# A two-helix minibinder against a BTB domain

Our target is a BTB domain-containing protein from the bony vertebrates, and the sequence we use may cover just one domain. The site is built mostly from helices, with a few loop residues, and presents a largely hydrophobic surface with several charged side chains.

Here is the target: MIPNGYLLFEDESLLDSTVAKMNALRKSGQFCDVRLQVCGHELMAHRAVLACCSPYLFEIFNSDIEPHGVSHVTFDDLDPEAVEILLNYAYTAQLKADKELVKDVYTAAKRLKMERVKLHSESTTNDC

And here is our starting binder, 64 residues long: HKSRAEITAEIQAFFPFLYRFLARRVEGWARAGGASDDEVERKKRKLGRLAMDAYDKVMREFFN

Computed backbone of the complex, before any changes:
């Protein structure tokens, strides 16, 4: 049926499926071009996905002029589990954090300038 | 369960949609930070370069 005289179909689930498939590649370490060092832990990811969610990382990755190299970013003051949670969020649009990690996730999100996570974390913190 | 070839083919088929989706995210936070139209377009081009580098890496891995 074409109710408005033209067909418009925007398949959000197909786009989400594509980004989730990139999360599977991230977890297997395939095609990653970012190495995050977080308090001695190493996390791999894809620059384009992180840049779209983090203005902080966007600027870092775009100051790097090595198109075939791996970008390296170090965080000595963030919790590696909190950063992993934010990586999963960047790829899946789902933020899943145990209650004891919520403050660490919020701290990491502020550092990375991830405003959508900051607003959600503020709502969770205000439940008290 | 899916092979690397199947995953990559799906990414290739949807790369223009993925870039468009990611570019809208960059535009959103750039405008919220006060970026001009020219600054937004520059940031979207920079995202395009990052995405093209990732696409080339995926294609190179499958060619091998």
């Amino acid at each position: 049926m074409i109710p408005n005289g033209y067909l418009l179909f925007e398949d959000e689930s197909l786009l989400d499926s594509t980004v989730a498939k990139m999360n599977a590649l991230r977890k297997s370490g395939q095609f990653c071009d970012v190495r995050l060092q977080v308090c001695g832990h190493e996390l791999m990811a894809h620059r384009a996905v992180l840049a779209c969610c983090s203005p902080y990382l966007f600027e870092i990755f775009n100051s790097d002029i090595e198109p075939h190299g791996v970008s390296h970013v170090t965080f000595d003051d963030l919790d590696p589990e909190a950063v992993e949670i934010l990586l999963n969020y960047a790829y899946t649009a789902q933020l899943k954090a145990d209650k004891e990690l919520v403050k660490d996730v919020y701290t990491a999100a502020k550092r990375l300038k991830m405003e959508r996570v900051k607003l959600h974390s503020e709502s969770t913190t205000n439940d008290c | 369960h899916k092979s690397r070839a199947e995953i990559t083919a799906e990414i290739q088929a949807f790369f223009p949609f993925l870039y468009r989706f990611l570019a809208r995210r960059v535009e959103g936070w750039a405008r919220a930070g006060g970026a001009s139209d020219d600054e937004v377009e520059r940031k979207k081009r920079k995202l395009g370069r990052l995405a093209m580098d990732a696409y080339d890496k995926v294609m190179r891995e499958f060619f091998n």

Every contact and effect we discuss comes from a structure prediction model, so real binding may differ. We compare each mutant with the reference, meaning the best design so far, which at first is the starting binder.

## F62L

We begin on the binder's second helix, where F62 has no consistent contact with the target. With leucine there, predicted binding is greatly improved. L62 rests against target F31, while binder K57 loses its hydrogen bond to the backbone of target C32. The smaller side chain probably fits beside F31 more easily, and this mutant becomes the reference.

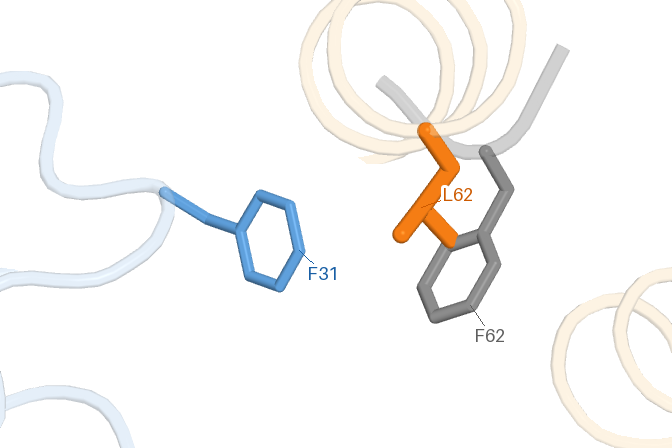
F62L beside target F31, with the old side chain in gray, the new one in orange and target residues in blue. Throughout, dashed lines are the polar contacts of just the one model drawn; some don't hold up in repeat predictions, and the text doesn't count them.

## L22V

On the first helix, binder L22 sits against target A48, V49 and C52. Shorten it to valine, and predicted affinity falls sharply. The model cannot place this binder reliably, so we have no new contacts to inspect. Reaching those small target residues may take leucine's length.

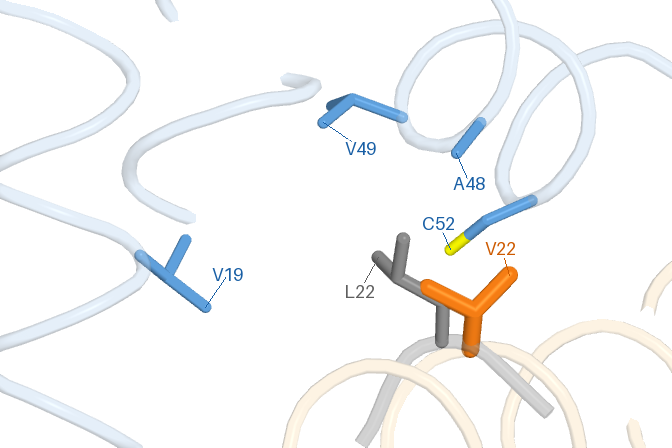
L22V with target V19, A48, V49 and C52.

## K46Y

Binder K46, on the second helix, lies along target F58 and N62. Tyrosine here is predicted to impair binding severely. No dependable pose emerges; perhaps a rigid ring is harder to accommodate than a flexible lysine. We keep K46.

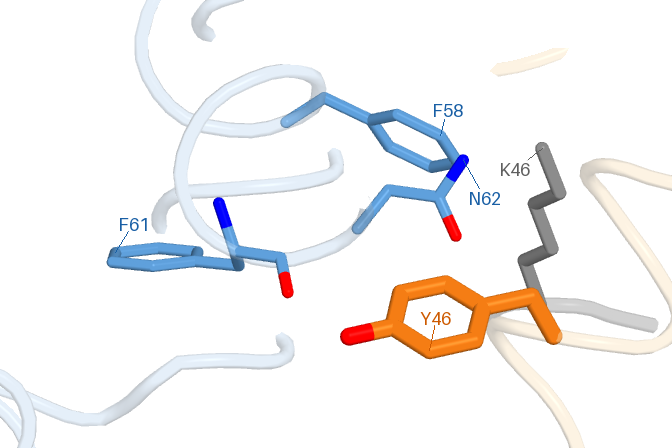
K46Y with target F58, F61 and N62.

## A54L

A54, also on the binder's second helix, only grazes target D33. When it becomes leucine, predicted affinity rises substantially. L54 brushes target M22, F31 and H46, and a salt bridge between binder R24 and target E10 disappears. Leucine may fill spare room, though such light contacts hardly explain the size of the gain. The reference now carries A54L/F62L.

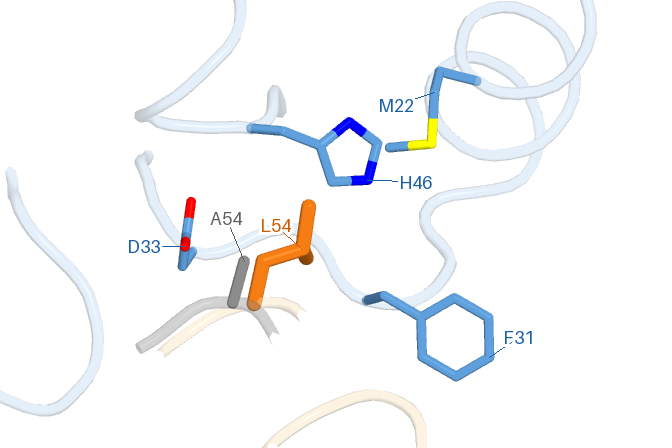
A54L among target M22, F31, D33 and H46.

## L18K

Back on the first helix, binder L18 touches target T18 and M22. A lysine replacement leaves predicted binding much reduced. K18 keeps T18 and forms a salt bridge with target D16, but gives up M22, and binder L22 loses target A48. The new charge pair apparently cannot repay the lost hydrophobic packing.

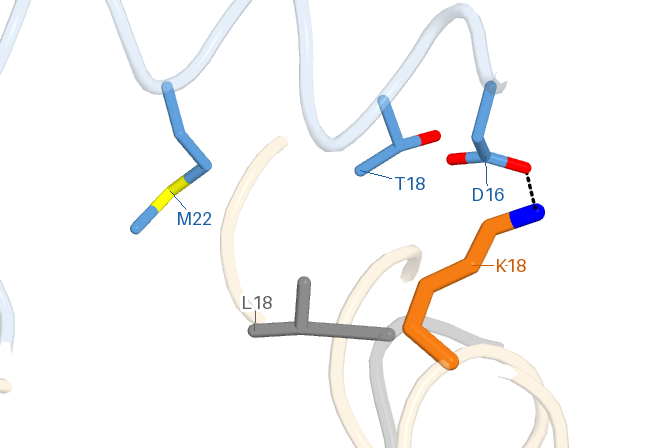
L18K with target D16, T18 and M22.

## V58E

Binder V58 meets target F31 from the second helix. With glutamate in its place, predicted affinity falls steeply. E58 still touches F31, and binder F14 even gains target K21, so the contacts alone do not explain it. The likely cost is holding a carboxylate against a nonpolar ring, partly away from water.

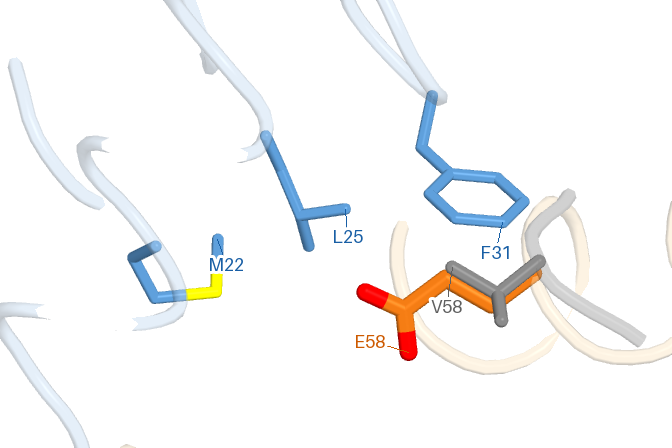
V58E with target M22, L25 and F31.

## F17L

F17, on the binder's first helix, makes only glancing contact with target T18. Swap in leucine, and predicted binding is essentially unchanged. L17 skims T18 too, while binder L18 trades target M22 for V19. The ring seems dispensable, and the reference stands.

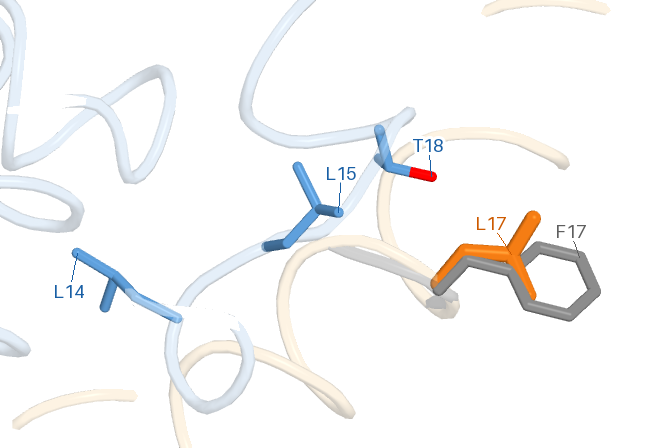
F17L near target L14, L15 and T18.

## K57A

In the reference, binder K57 on the second helix leans on target F31. Trimming it to alanine is predicted to impair binding heavily. A57 scarcely reaches F31, and binder L62 loses that contact as well. This suggests that the lysine supports the packing around the ring.

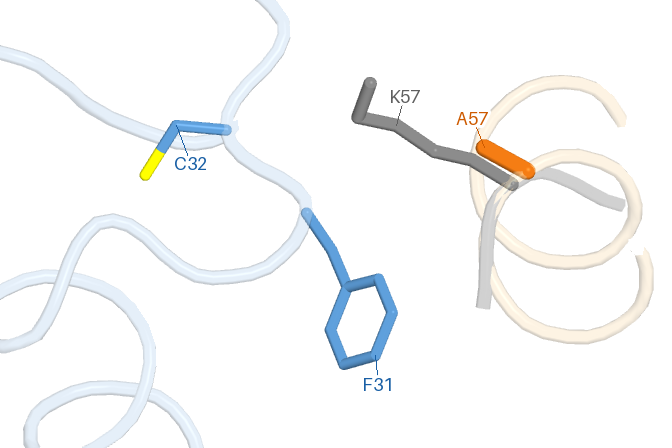
K57A with target F31 and C32.

## K57L

Now we replace the same lysine, lying against target F31, with leucine. Predicted affinity holds about level. L57 maintains the F31 contact, so what matters here is probably a long enough hydrocarbon chain, with or without a charge. The reference stays as it is.

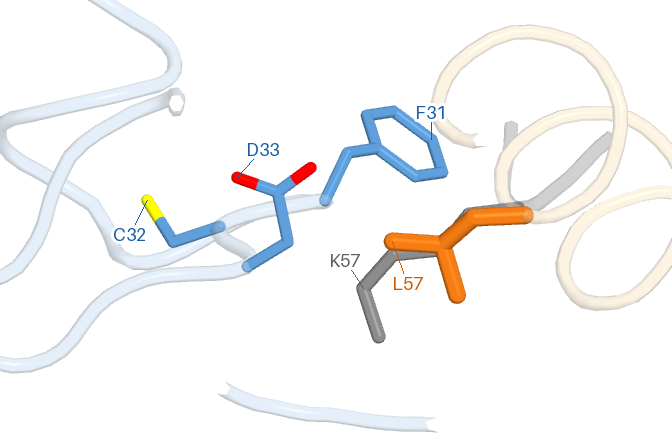
K57L with target F31, C32 and D33.

## A51L

Binder A51, on the second helix, just brushes target A48. Enlarging it to leucine leaves predicted binding about the same. L51 does settle against A48, so there seems to be room, but closer contact brings no evident benefit. We stay with the reference.

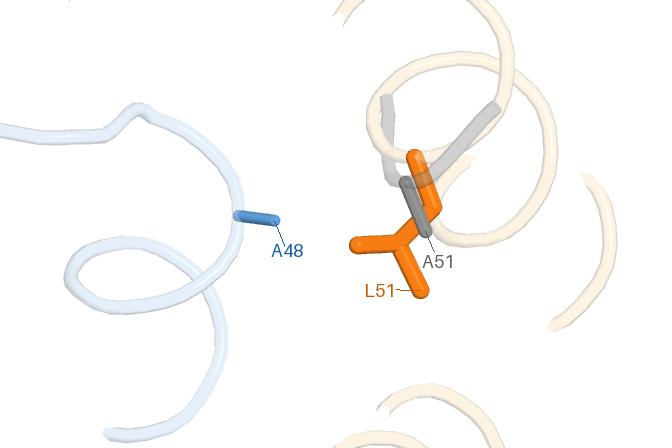
A51L beside target A48.

## L18E/W29L/E61F

Here three replacements come together. On the binder's first helix, L18 touches target T18 and M22, while W29 lies against target P55 and F58 and hydrogen-bonds to the C52 backbone. On the second, binder E61 touches target F31.

Predicted binding is drastically reduced, and the model finds no convincing arrangement for the complex. A charge at position 18 and the loss of tryptophan's ring and hydrogen bond are both plausible causes, but we cannot separate the three effects.

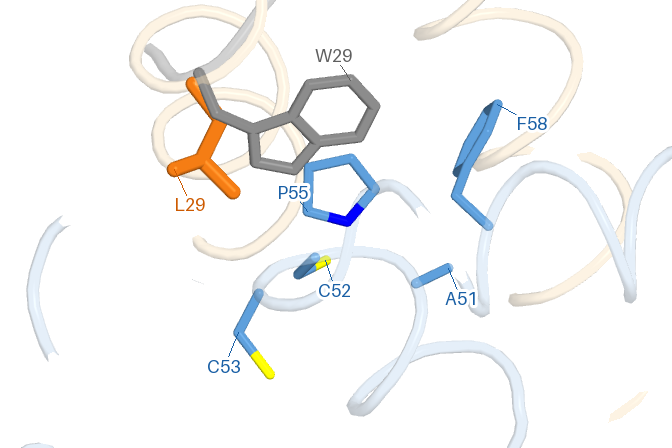
W29L with target A51, C52, C53, P55 and F58.

## R49V

R49 sits on the binder's second helix without any lasting target contact. With valine, predicted affinity hardly moves. V49 grazes target I65, presumably too lightly to matter, and we do not carry it forward.

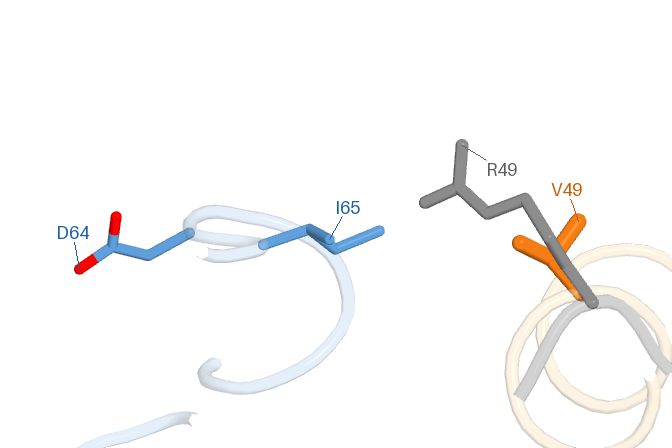
R49V near target D64 and I65.

## L18I/L50H/V58P

This mutant alters both binder helices. L18 contacts target T18 and M22, L50 contacts target R47, A48 and F61, and V58 contacts target F31. Together, the replacements are predicted to impair binding greatly.

I18 keeps its partners, as does H50, which adds hydrogen bonds to target R47 and N62. P58 loses F31. Elsewhere, binder I7 gains target L25, but binder F14 and V26 lose target M22 and F58, respectively. Proline may distort the helix, and histidine may be costly to bury, though neither is tested alone.

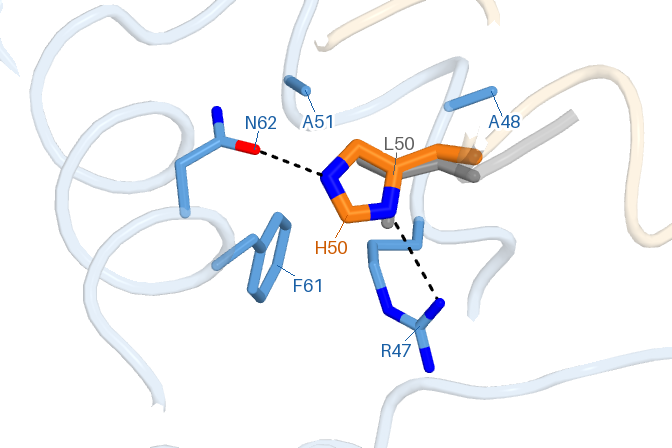
L50H with target R47, A48, A51, F61 and N62.

## K46Y with L54 present

We return to binder K46, still against target F58 and N62, and try tyrosine on the A54L/F62L reference. Predicted binding is reduced. This time we can see a pose: Y46 touches target F58, F61 and N62 and hydrogen-bonds to the backbones of the latter two, while binder L50 loses F61. The ring may gain its contacts at a neighbor's expense, so lysine stays.

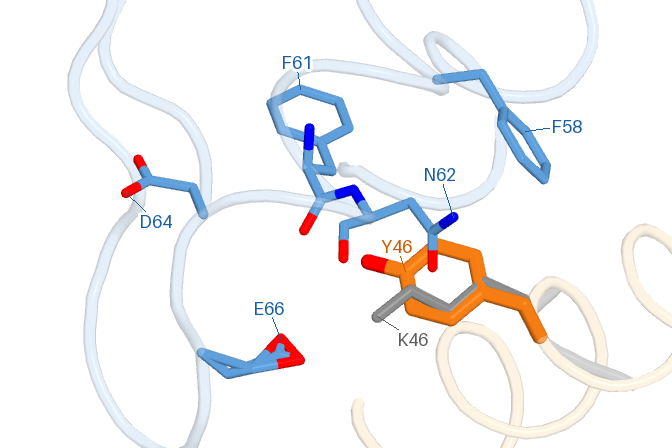
K46Y with target F58, F61, N62, D64 and E66.

## F17R

Next, binder F17, with its faint touch on target T18, becomes arginine. We see no appreciable change in predicted binding. R17 grazes T18 in the same way. Since leucine and arginine are both tolerated, this position is probably largely exposed to solvent. The reference keeps F17.

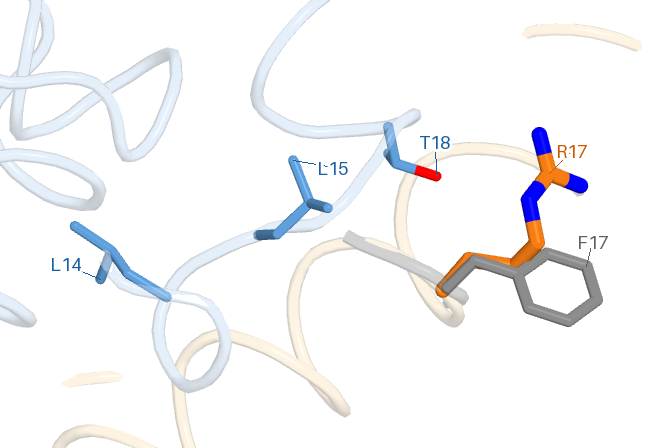
F17R near target L14, L15 and T18.

## F21A/A51L/K57L

Binder F21, on the first helix, rests on target L15 and V19. On the second, binder A51 skims target A48, and binder K57 lies against target F31. With all three replaced, predicted affinity rises, and we have a new reference.

A21 touches target D16, L51 meets A48, and L57 holds F31. Binder F17 and L18 gain packing against target T18 and V19, respectively, and binder R25 gains a hydrogen bond to the backbone of target L14. Removing the bulky ring may let the first helix settle closer. Each leucine was neutral alone, but without a separate F21A mutant, the credit belongs to the combination.

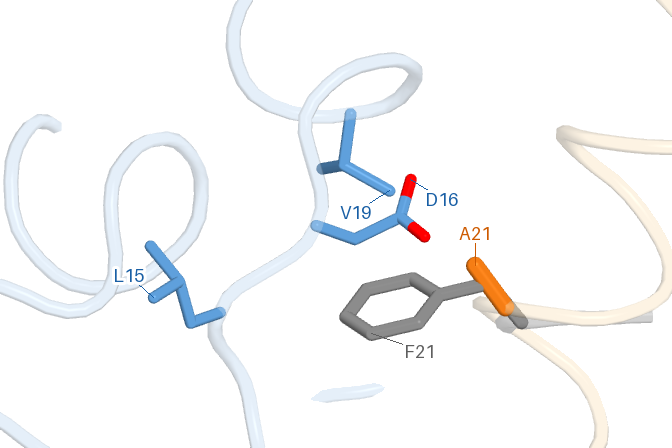
F21A with target L15, D16 and V19.

## F21A/A51L/A54L/K57L/F62L and what the predictions favor

These five replacements give our best design overall, with predicted binding greatly improved over the start.

Its sequence is: HKSRAEITAEIQAFFPFLYRALARRVEGWARAGGASDDEVERKKRKLGRLLMDLYDLVMRELFN

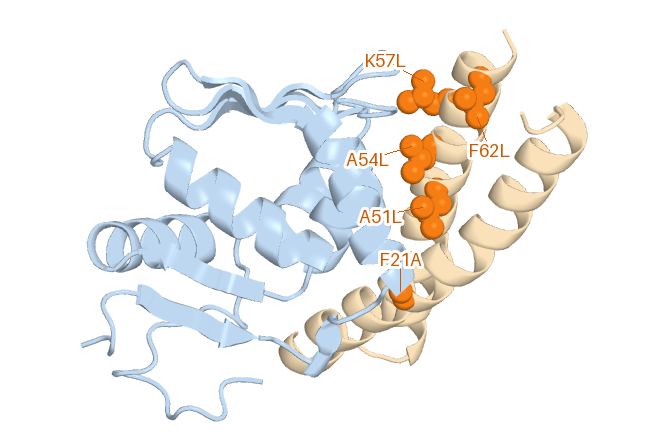
The whole final complex, with the target in pale blue, the binder in pale orange and the side chains that differ from the start as orange spheres.

So what does this target want? On the binder's first helix, the predictions favor hydrophobic side chains with enough reach: L18 against target T18, V19 and M22, and L22 against target A48, V49 and C52. Binder F14, R25, V26 and W29 extend that face, although none is tested alone. Position 17 is permissive, and a small residue suits position 21, at least alongside L51 and L57.

On the second helix, they favor aliphatic side chains around target F31: leucine at 54 and 62, valine at 58, and leucine or lysine at 57. Binder K46 and L50 cover the region of target F58, F61 and N62, while binder K43 and D53 form modelled salt bridges with target E59 and R47.

The predictions disfavor charge at binder positions 18 and 58, shorter side chains at 22 and 57, tyrosine at 46 and, probably, proline within a helix. In these models, a new salt bridge or hydrogen bond does not make up for disturbed hydrophobic packing.